Nanobody edits against a Stappiaceae DNA-binding domain-containing protein

The nanobody covered a mostly helical, hydrophobic surface on its target, a DNA-binding domain-containing protein from Stappiaceae. Aromatic and aliphatic side chains near the C-terminus formed much of this patch, alongside a lysine, an arginine and part of an earlier helix. All structures and binding effects described here were computed, and none was measured.

Target sequence: MESTRTPTEQSRLSPSSDHFTAYDAAHFSTYMQLLTFASDHASIDEMAQAVFGIDPATDPAHARQMVEAHLKRANWLLASGYKELFREAV

Starting nanobody: EVQLQESGGGLVQAGGSLRLSCAASGRTSDLLVMGWFRQAPGKEREFVAEIDLIDGSTYYADSVKGRFTISRDNAKNTVYLQMNSLKPEDTAVYYCAALSRFNGFTLYWGQGTQVTVSS

Predicted starting complex, target first:
């Protein structure tokens, strides 16, 4: 049994940071897609499959977690995180 | 599309003042932030000041705090940079920039206006 943790999964999700991160930069288009789906009243299941390729029937908890975390982050970006985006534009 | 038109640059003696203006036109309803950057010869472009168009808050680079003031005309999409106590190291091309949320957080740039501070 491997004793080494796999930190990659934790480092791919940084939705609770109060700062704009490298993960946010890499997932910028993902955030925009989620916001578009949400404005069109798409379900969590639809977003999980369309944006992340997650089958919600197979892993409903993971599907919900991924969509909710990234959508929460996208909404944070719209509400306040854009300020850091501007300052780092150079 | 958003267009930014800067004005007010020029030559000024050290200790003097200058006021820059930036007028935004086009699709301005989705603008979130406007502000100023500058680029001195041989240096990278650096942040100077911003004003949040939603909540009115301002933020400044440490090198200009207390000397520069950013403001906006609430009736127009125009921002101003009042530059006081100018130093030779403030010499640069000053660029207006605006962040819009419409096309996936698009950043727009003006053409730049030269500010030269002589000793």

Positions are numbered sequentially along each chain, without an antibody numbering scheme. At the start, target F86 was surrounded by binder V33, F37, F47, E50, A97, L99 and L107, while target Y82 lay against binder L32, V33, D52, L99 and F105. Binder F105 also reached the hydrophobic patch around target F28. In CDR2, E50 formed a salt bridge with target R87, and D52 and D55 paired with target K83. Each variant was compared with the parent sequence, meaning the best design up to that point.

1. G to I at position 35 lowered predicted affinity sharply. This CDR1 glycine had only grazed target F86, and with isoleucine the binder could not be placed reliably. A branched side chain probably took up room that the target's ring needed. G35 was kept.

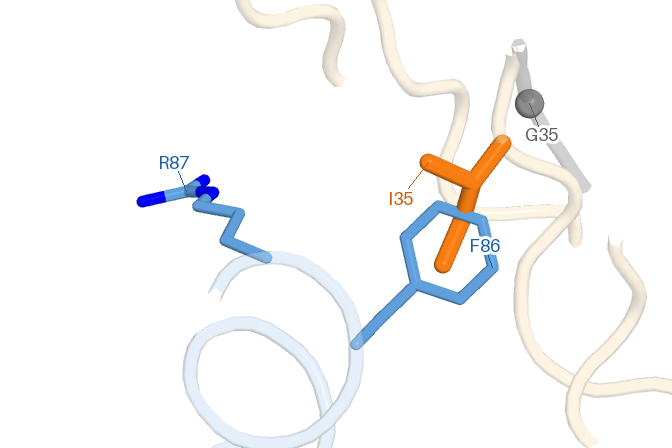
G to I at position 35, overlaid on the parent pose, with the old residue in gray, the new one in orange and target F86 and R87 in blue. Each close-up shows one of several predicted models, with close polar atoms joined by dashes; the discussion ignores those that don't recur across predictions.

2. With M to F at position 34 and F to W at position 105, predicted binding was reduced. Binder M34 had made little contact with target F86, whereas F105 in CDR3 had nestled among target F28, M32, L77, L78, Y82 and L85. No dependable pose emerged. The larger indole may have fitted that patch poorly, but either edit could have been responsible, and both were dropped.

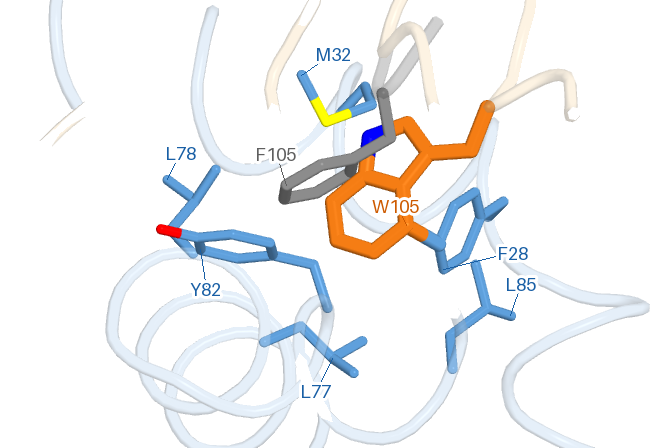
F to W at position 105, with target F28, M32, L77, L78, Y82 and L85.

3. G to I at position 104 increased predicted affinity. The CDR3 glycine had merely brushed target F28 and M32, while isoleucine settled against F20, F28, L77 and L85. Burying more of this nonpolar surface plausibly explained the gain. Binder W109 also reached target V90, although some contacts were lost, including binder F105 with target Y82. This variant became the parent sequence.

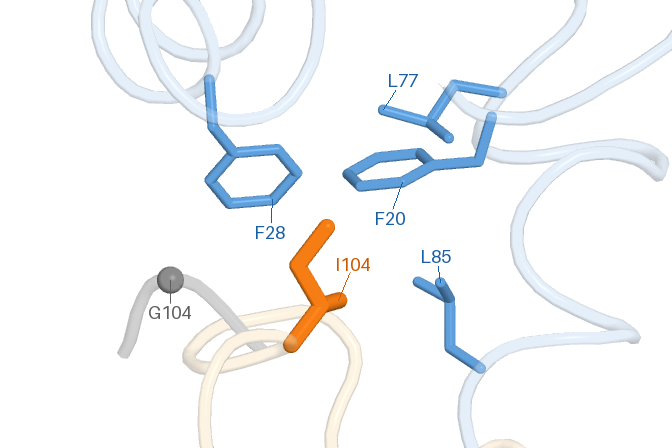
G to I at position 104, with the earlier binder overlaid on the new pose beside target F20, F28, L77 and L85.

4. L to F at position 32, together with D to E at position 52, gave lower predicted affinity. Both original residues had rested against target Y82, and D52 had also hydrogen-bonded to it and paired with target K83. The variant's placement was uncertain. Enlarging either side chain may have disturbed the fit around the tyrosine, and neither edit was retained.

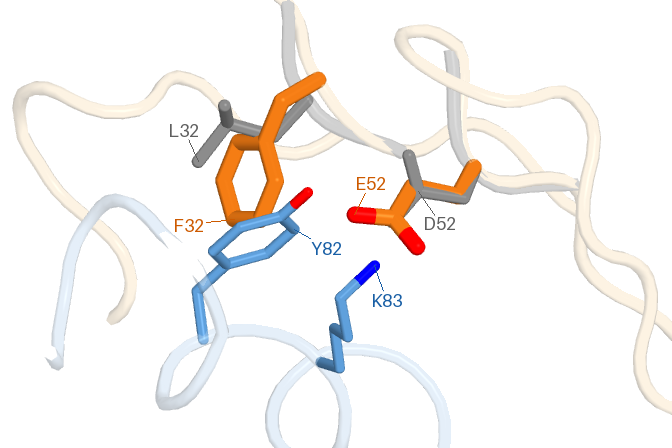
L to F at position 32 and D to E at position 52, overlaid on the parent pose near target Y82 and K83.

5. After E to W at position 50, predicted affinity fell steeply. The glutamate had lain against target F86 and R87 and formed a salt bridge with the arginine. Tryptophan removed the charge and probably crowded this spot, though no trustworthy pose was available to show it. The parent sequence stood.

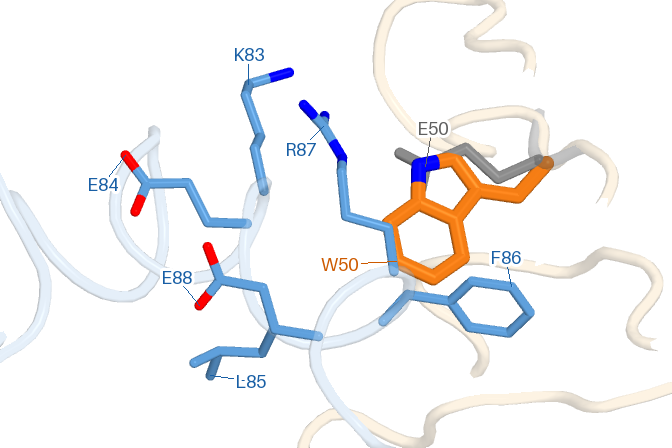
E to W at position 50, overlaid on the parent pose along target K83 through E88.

6. Combining I to V at position 104 with L to F at position 107 was expected to reduce affinity. The shorter valine touched target F28 and M32 but gave up F20, L77 and L85. In CDR3, phenylalanine kept the leucine's contacts with target F86 and A89 and added L85. Thinner packing at 104 was a possible cause, though the edits were not separated. Both were discarded.

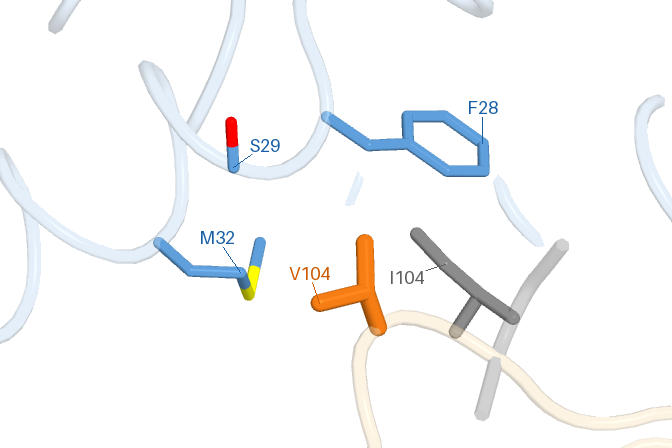
I to V at position 104, with the earlier binder overlaid on the new pose beside target F28, S29 and M32.

7. Y to D at position 59 and L to M at position 99 together improved predicted binding. In CDR2, the tyrosine had leaned on target R87, and aspartate formed a salt bridge with it instead. In CDR3, leucine had reached only target Y82, whereas the flexible methionine spanned Y82, L85 and F86. Either change might have offset the salt bridges lost between binder E50 and target R87 and between binder D52 and target K83. Both edits entered the parent sequence.

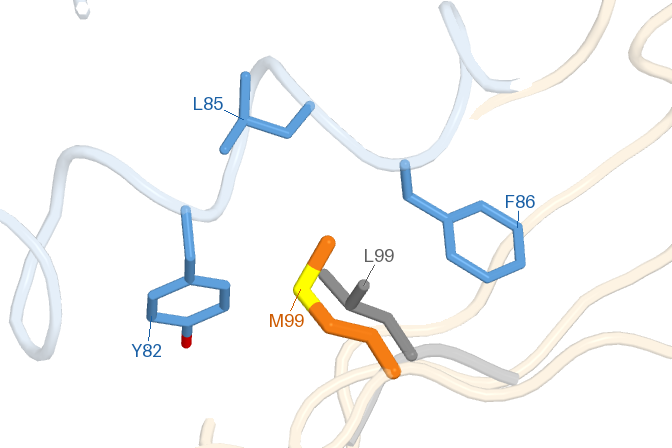
L to M at position 99, with target Y82, L85 and F86.

8. With D to Y at position 59 and I to G at position 104, predicted affinity decreased. Position 59 lost its salt bridge to target R87, although binder E50 regained its own. Glycine gave up the isoleucine's contacts with target F28, L77, Y82 and L85 and scarcely reached M32. That loss agreed with variant 3, but the tyrosine's share was unknown. D59 and I104 stayed.

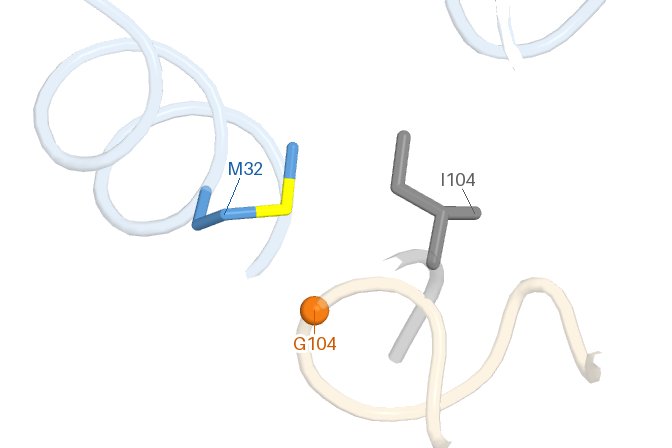
I to G at position 104, with the earlier binder overlaid on the new pose near target M32.

9. For F to A at position 102 plus I to F at position 104, predicted affinity was lower. Alanine lost the contact that this CDR3 position had made with target M32. The new ring at 104 kept target F28 but traded L77, Y82 and L85 for Y31, M32 and L35, as well as L78. Binder F105 left target F20 and A25, suggesting a less favorable seating of the loop. Neither edit was kept.

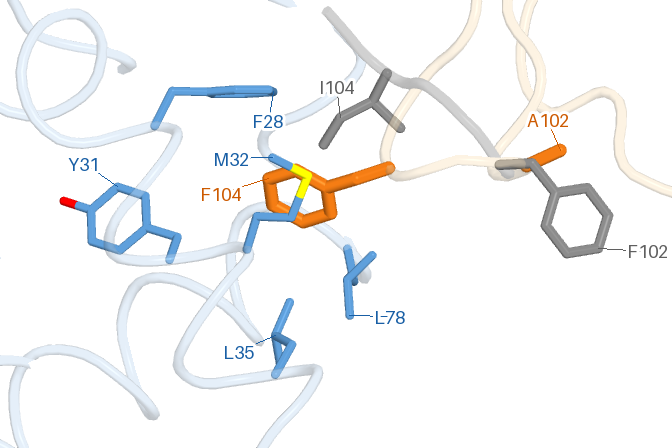
F to A at position 102 and I to F at position 104, with the earlier binder overlaid on the new pose near target F28, Y31, M32, L35 and L78.

10. G to A at position 35 with F to L at position 105 greatly reduced predicted binding. Binder G35 had been in marginal contact with target F86, and F105 had by now spread across target F20, D24, A25, F28 and L85. The complex could not be modelled with confidence. Crowding at 35, loss of the broad ring at 105, or both may have contributed. The parent sequence was retained.

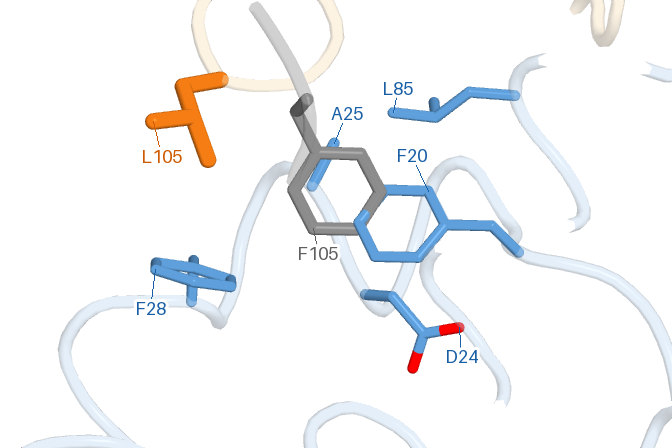
F to L at position 105, with target F20, D24, A25, F28 and L85.

11. After L to R at position 107, predicted affinity rose sharply. Leucine had made nonpolar contacts with target F86 and A89. Arginine still lay against F86 and also hydrogen-bonded to the backbone of F86 and E88, probably satisfying carbonyls exposed where the helix ended. Framework E44 met target A89, binder R45 formed a backbone-to-backbone hydrogen bond with target V90, and binder E50 again paired with target R87. The losses included the salt bridge from binder D55 to target K83. R107 was carried forward.

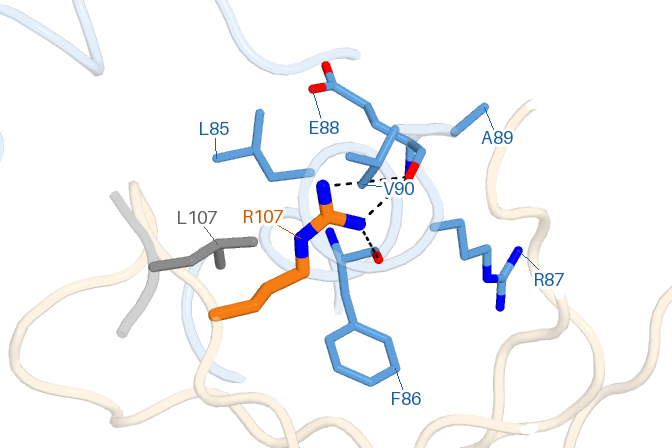
L to R at position 107, with target L85 through V90.

12. R to I at position 101 and F to L at position 102 decreased predicted affinity. Before and after these CDR3 edits, position 101 rested on target L78 and position 102 only skimmed target F28. The contacts did not explain the decrease, and the edits were dropped.

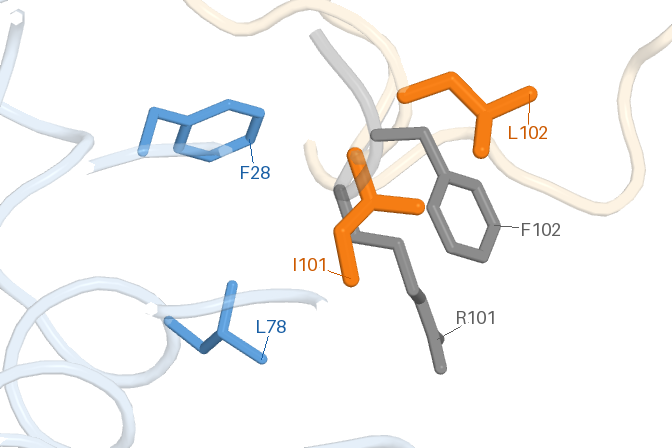
R to I at position 101 and F to L at position 102, with target F28 and L78.

13. With M to S at position 99 and F to Y at position 105, predicted affinity was much lower. Methionine had covered target Y82, L85 and F86, but serine hardly reached F86 and probably left a gap. Tyrosine kept target F20 and F28 while exchanging A25 for V90. The backbone hydrogen bond from binder R45 to target V90 also disappeared. The loss could not be assigned to one edit, and neither was adopted.

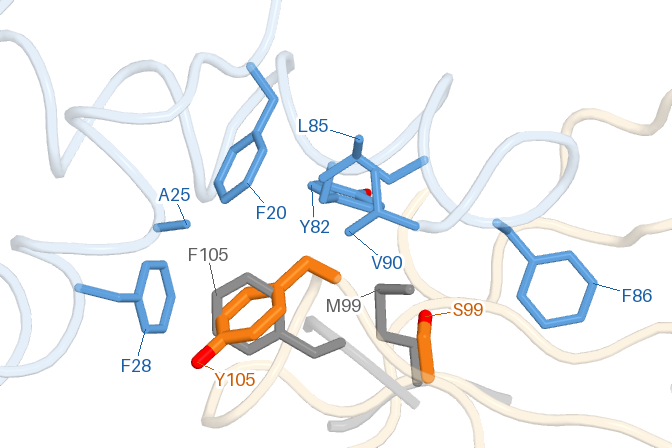
M to S at position 99 and F to Y at position 105, with target F20, A25, F28, Y82, L85, F86 and V90.

14. M to K at position 34 left predicted binding essentially unchanged. Both residues made only glancing contact with target F86, which suggested that this CDR1 side chain contributed little to the interface. The parent sequence kept M34.

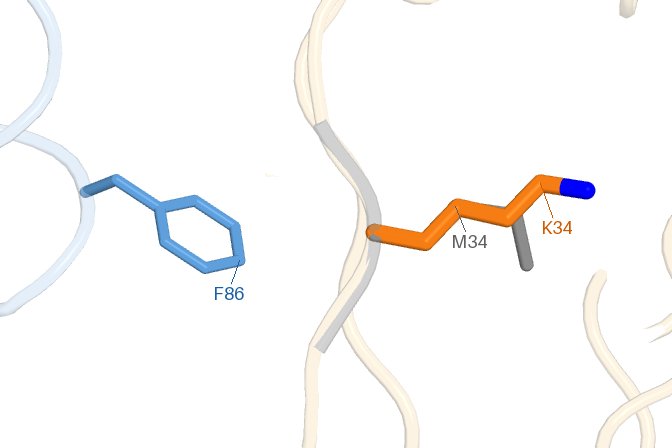
M to K at position 34, with target F86.

15. V to I at position 33 paired with F to D at position 102 was expected to reduce affinity greatly. Isoleucine in CDR1 kept the valine's contacts with target Y82 and F86, and position 102 remained at the fringe of target F28. Elsewhere, binder E44 left target A89, R45 lost its hydrogen bond to target V90, and E50 lost its salt bridge to target R87. Extra bulk at 33 or a charge near the nonpolar patch may have shifted the binder. Both edits were set aside.

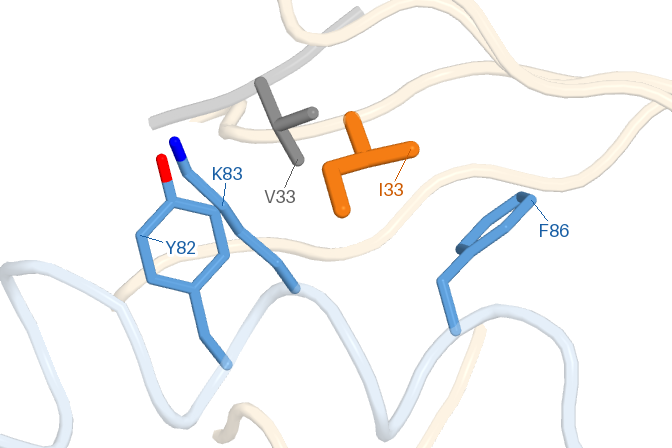
V to I at position 33, with target Y82, K83 and F86.

16. R to I at position 107 lowered predicted affinity. Isoleucine sat against target F86 and A89, but its side chain could not replace the arginine's hydrogen bonds to the target backbone. The hydrogen bond from binder R45 to target V90 was lost too. This supported a polar role for R107, which was retained.

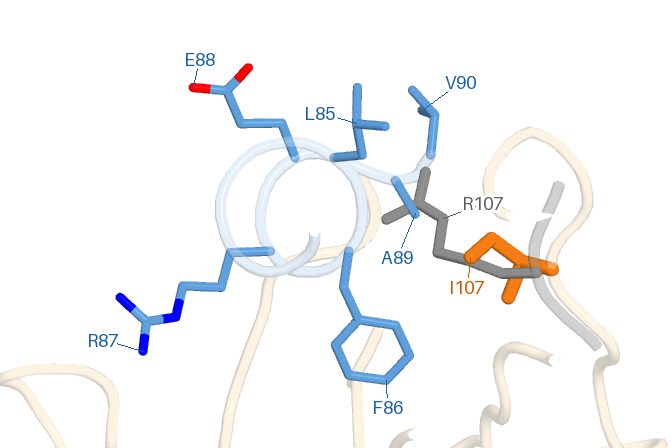
R to I at position 107, with target L85 through V90.

17. Following M to W at position 99, predicted affinity fell substantially. Methionine had fitted among target Y82, L85 and F86, whereas the tryptophan variant had no well-defined bound position. The rigid indole was probably too large for that space. M99 stayed.

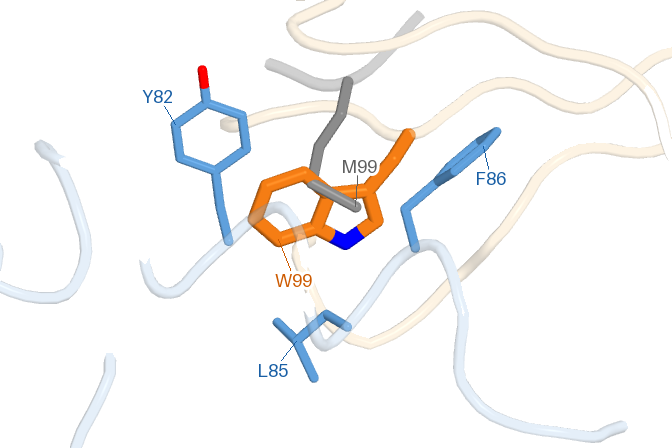
M to W at position 99, with target Y82, L85 and F86.

18. M to I at position 99 and I to V at position 104 strongly reduced predicted binding. Position 99 kept target Y82 and F86 but lost L85, while position 104 kept target F28 and L85 and exchanged L77 for Y82. Binder E44 and R45 lost their respective links to target A89 and V90. Side chains with shorter reach may have filled the surface less well, though their separate effects were unresolved. Neither was carried forward.

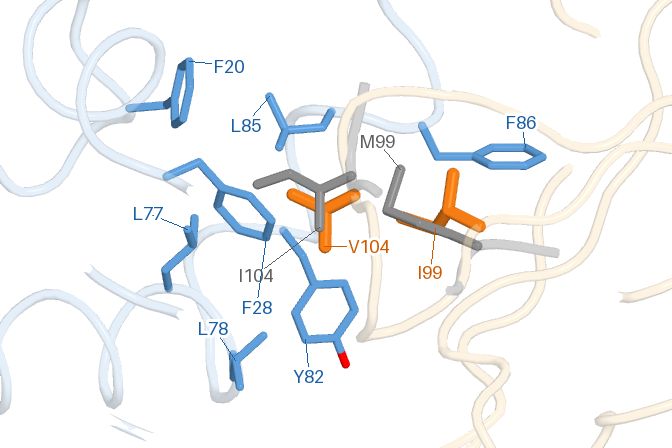
M to I at position 99 and I to V at position 104, with target F20, F28, L77, L78, Y82, L85 and F86.

19. With I to L at position 104, predicted affinity was about the same. Leucine kept target F28 and met Y82 in place of L77 and L85. An aliphatic side chain of equal size apparently offered comparable packing. The parent sequence kept I104.

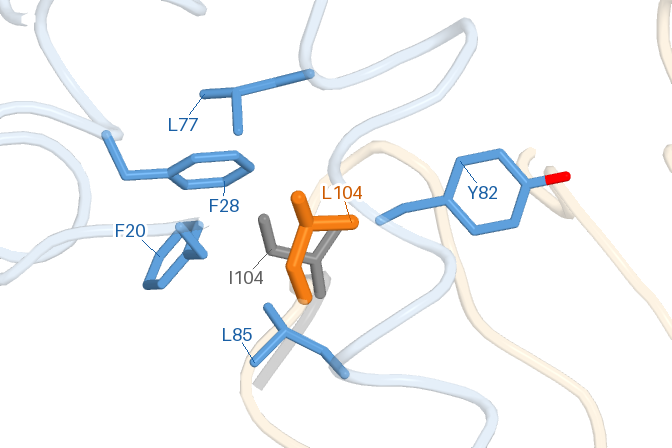
I to L at position 104, with target F20, F28, L77, Y82 and L85.

The best design was variant 11, which had a confidently modelled interface and much higher predicted affinity than the starting nanobody. It carried Y to D at position 59, L to M at position 99, G to I at position 104 and L to R at position 107.

Final sequence: EVQLQESGGGLVQAGGSLRLSCAASGRTSDLLVMGWFRQAPGKEREFVAEIDLIDGSTDYADSVKGRFTISRDNAKNTVYLQMNSLKPEDTAVYYCAAMSRFNIFTRYWGQGTQVTVSS

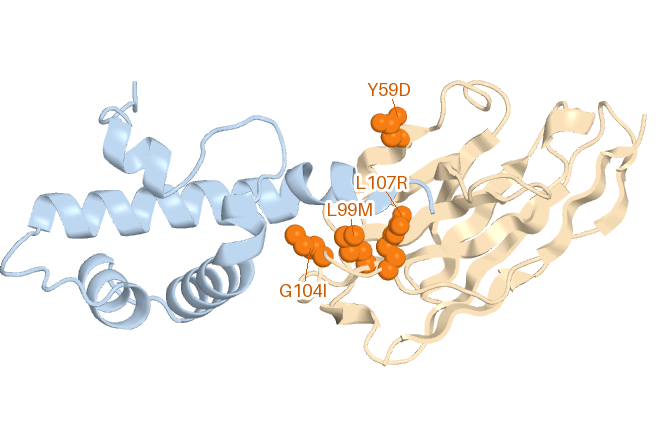
The whole final complex, with the target in pale blue, the binder in pale orange and the side chains that differ from the start as orange spheres.

The predictions favored a binder that fitted closely around target Y82, L85 and F86 and extended onto the patch around target F28. Binder V33, F37 and A97 lined target F86, and a flexible methionine at 99 bridged Y82, L85 and F86, although its benefit was never separated from that of D59. Position 104 was best served by isoleucine or leucine, next to a phenylalanine at 105 that covered target F20, A25 and F28.

Around this hydrophobic center, the predictions favored polar partners. The clearest was arginine at 107, which hydrogen-bonded to the target backbone at the helix end while framework E44, R45 and W109 held the target's tail. Acidic residues at binder positions 50 and 59 paired with target R87, and binder D52 hydrogen-bonded to target Y82.

The predictions argued most directly against added bulk near target F86, namely isoleucine at 35 or tryptophan at 50 or 99, and against a purely hydrophobic residue at 107. Serine or isoleucine at 99, valine or phenylalanine at 104, and every replacement of F102 or F105 also accompanied lower predicted affinity, but these appeared only in paired edits, so the case for avoiding each was less certain.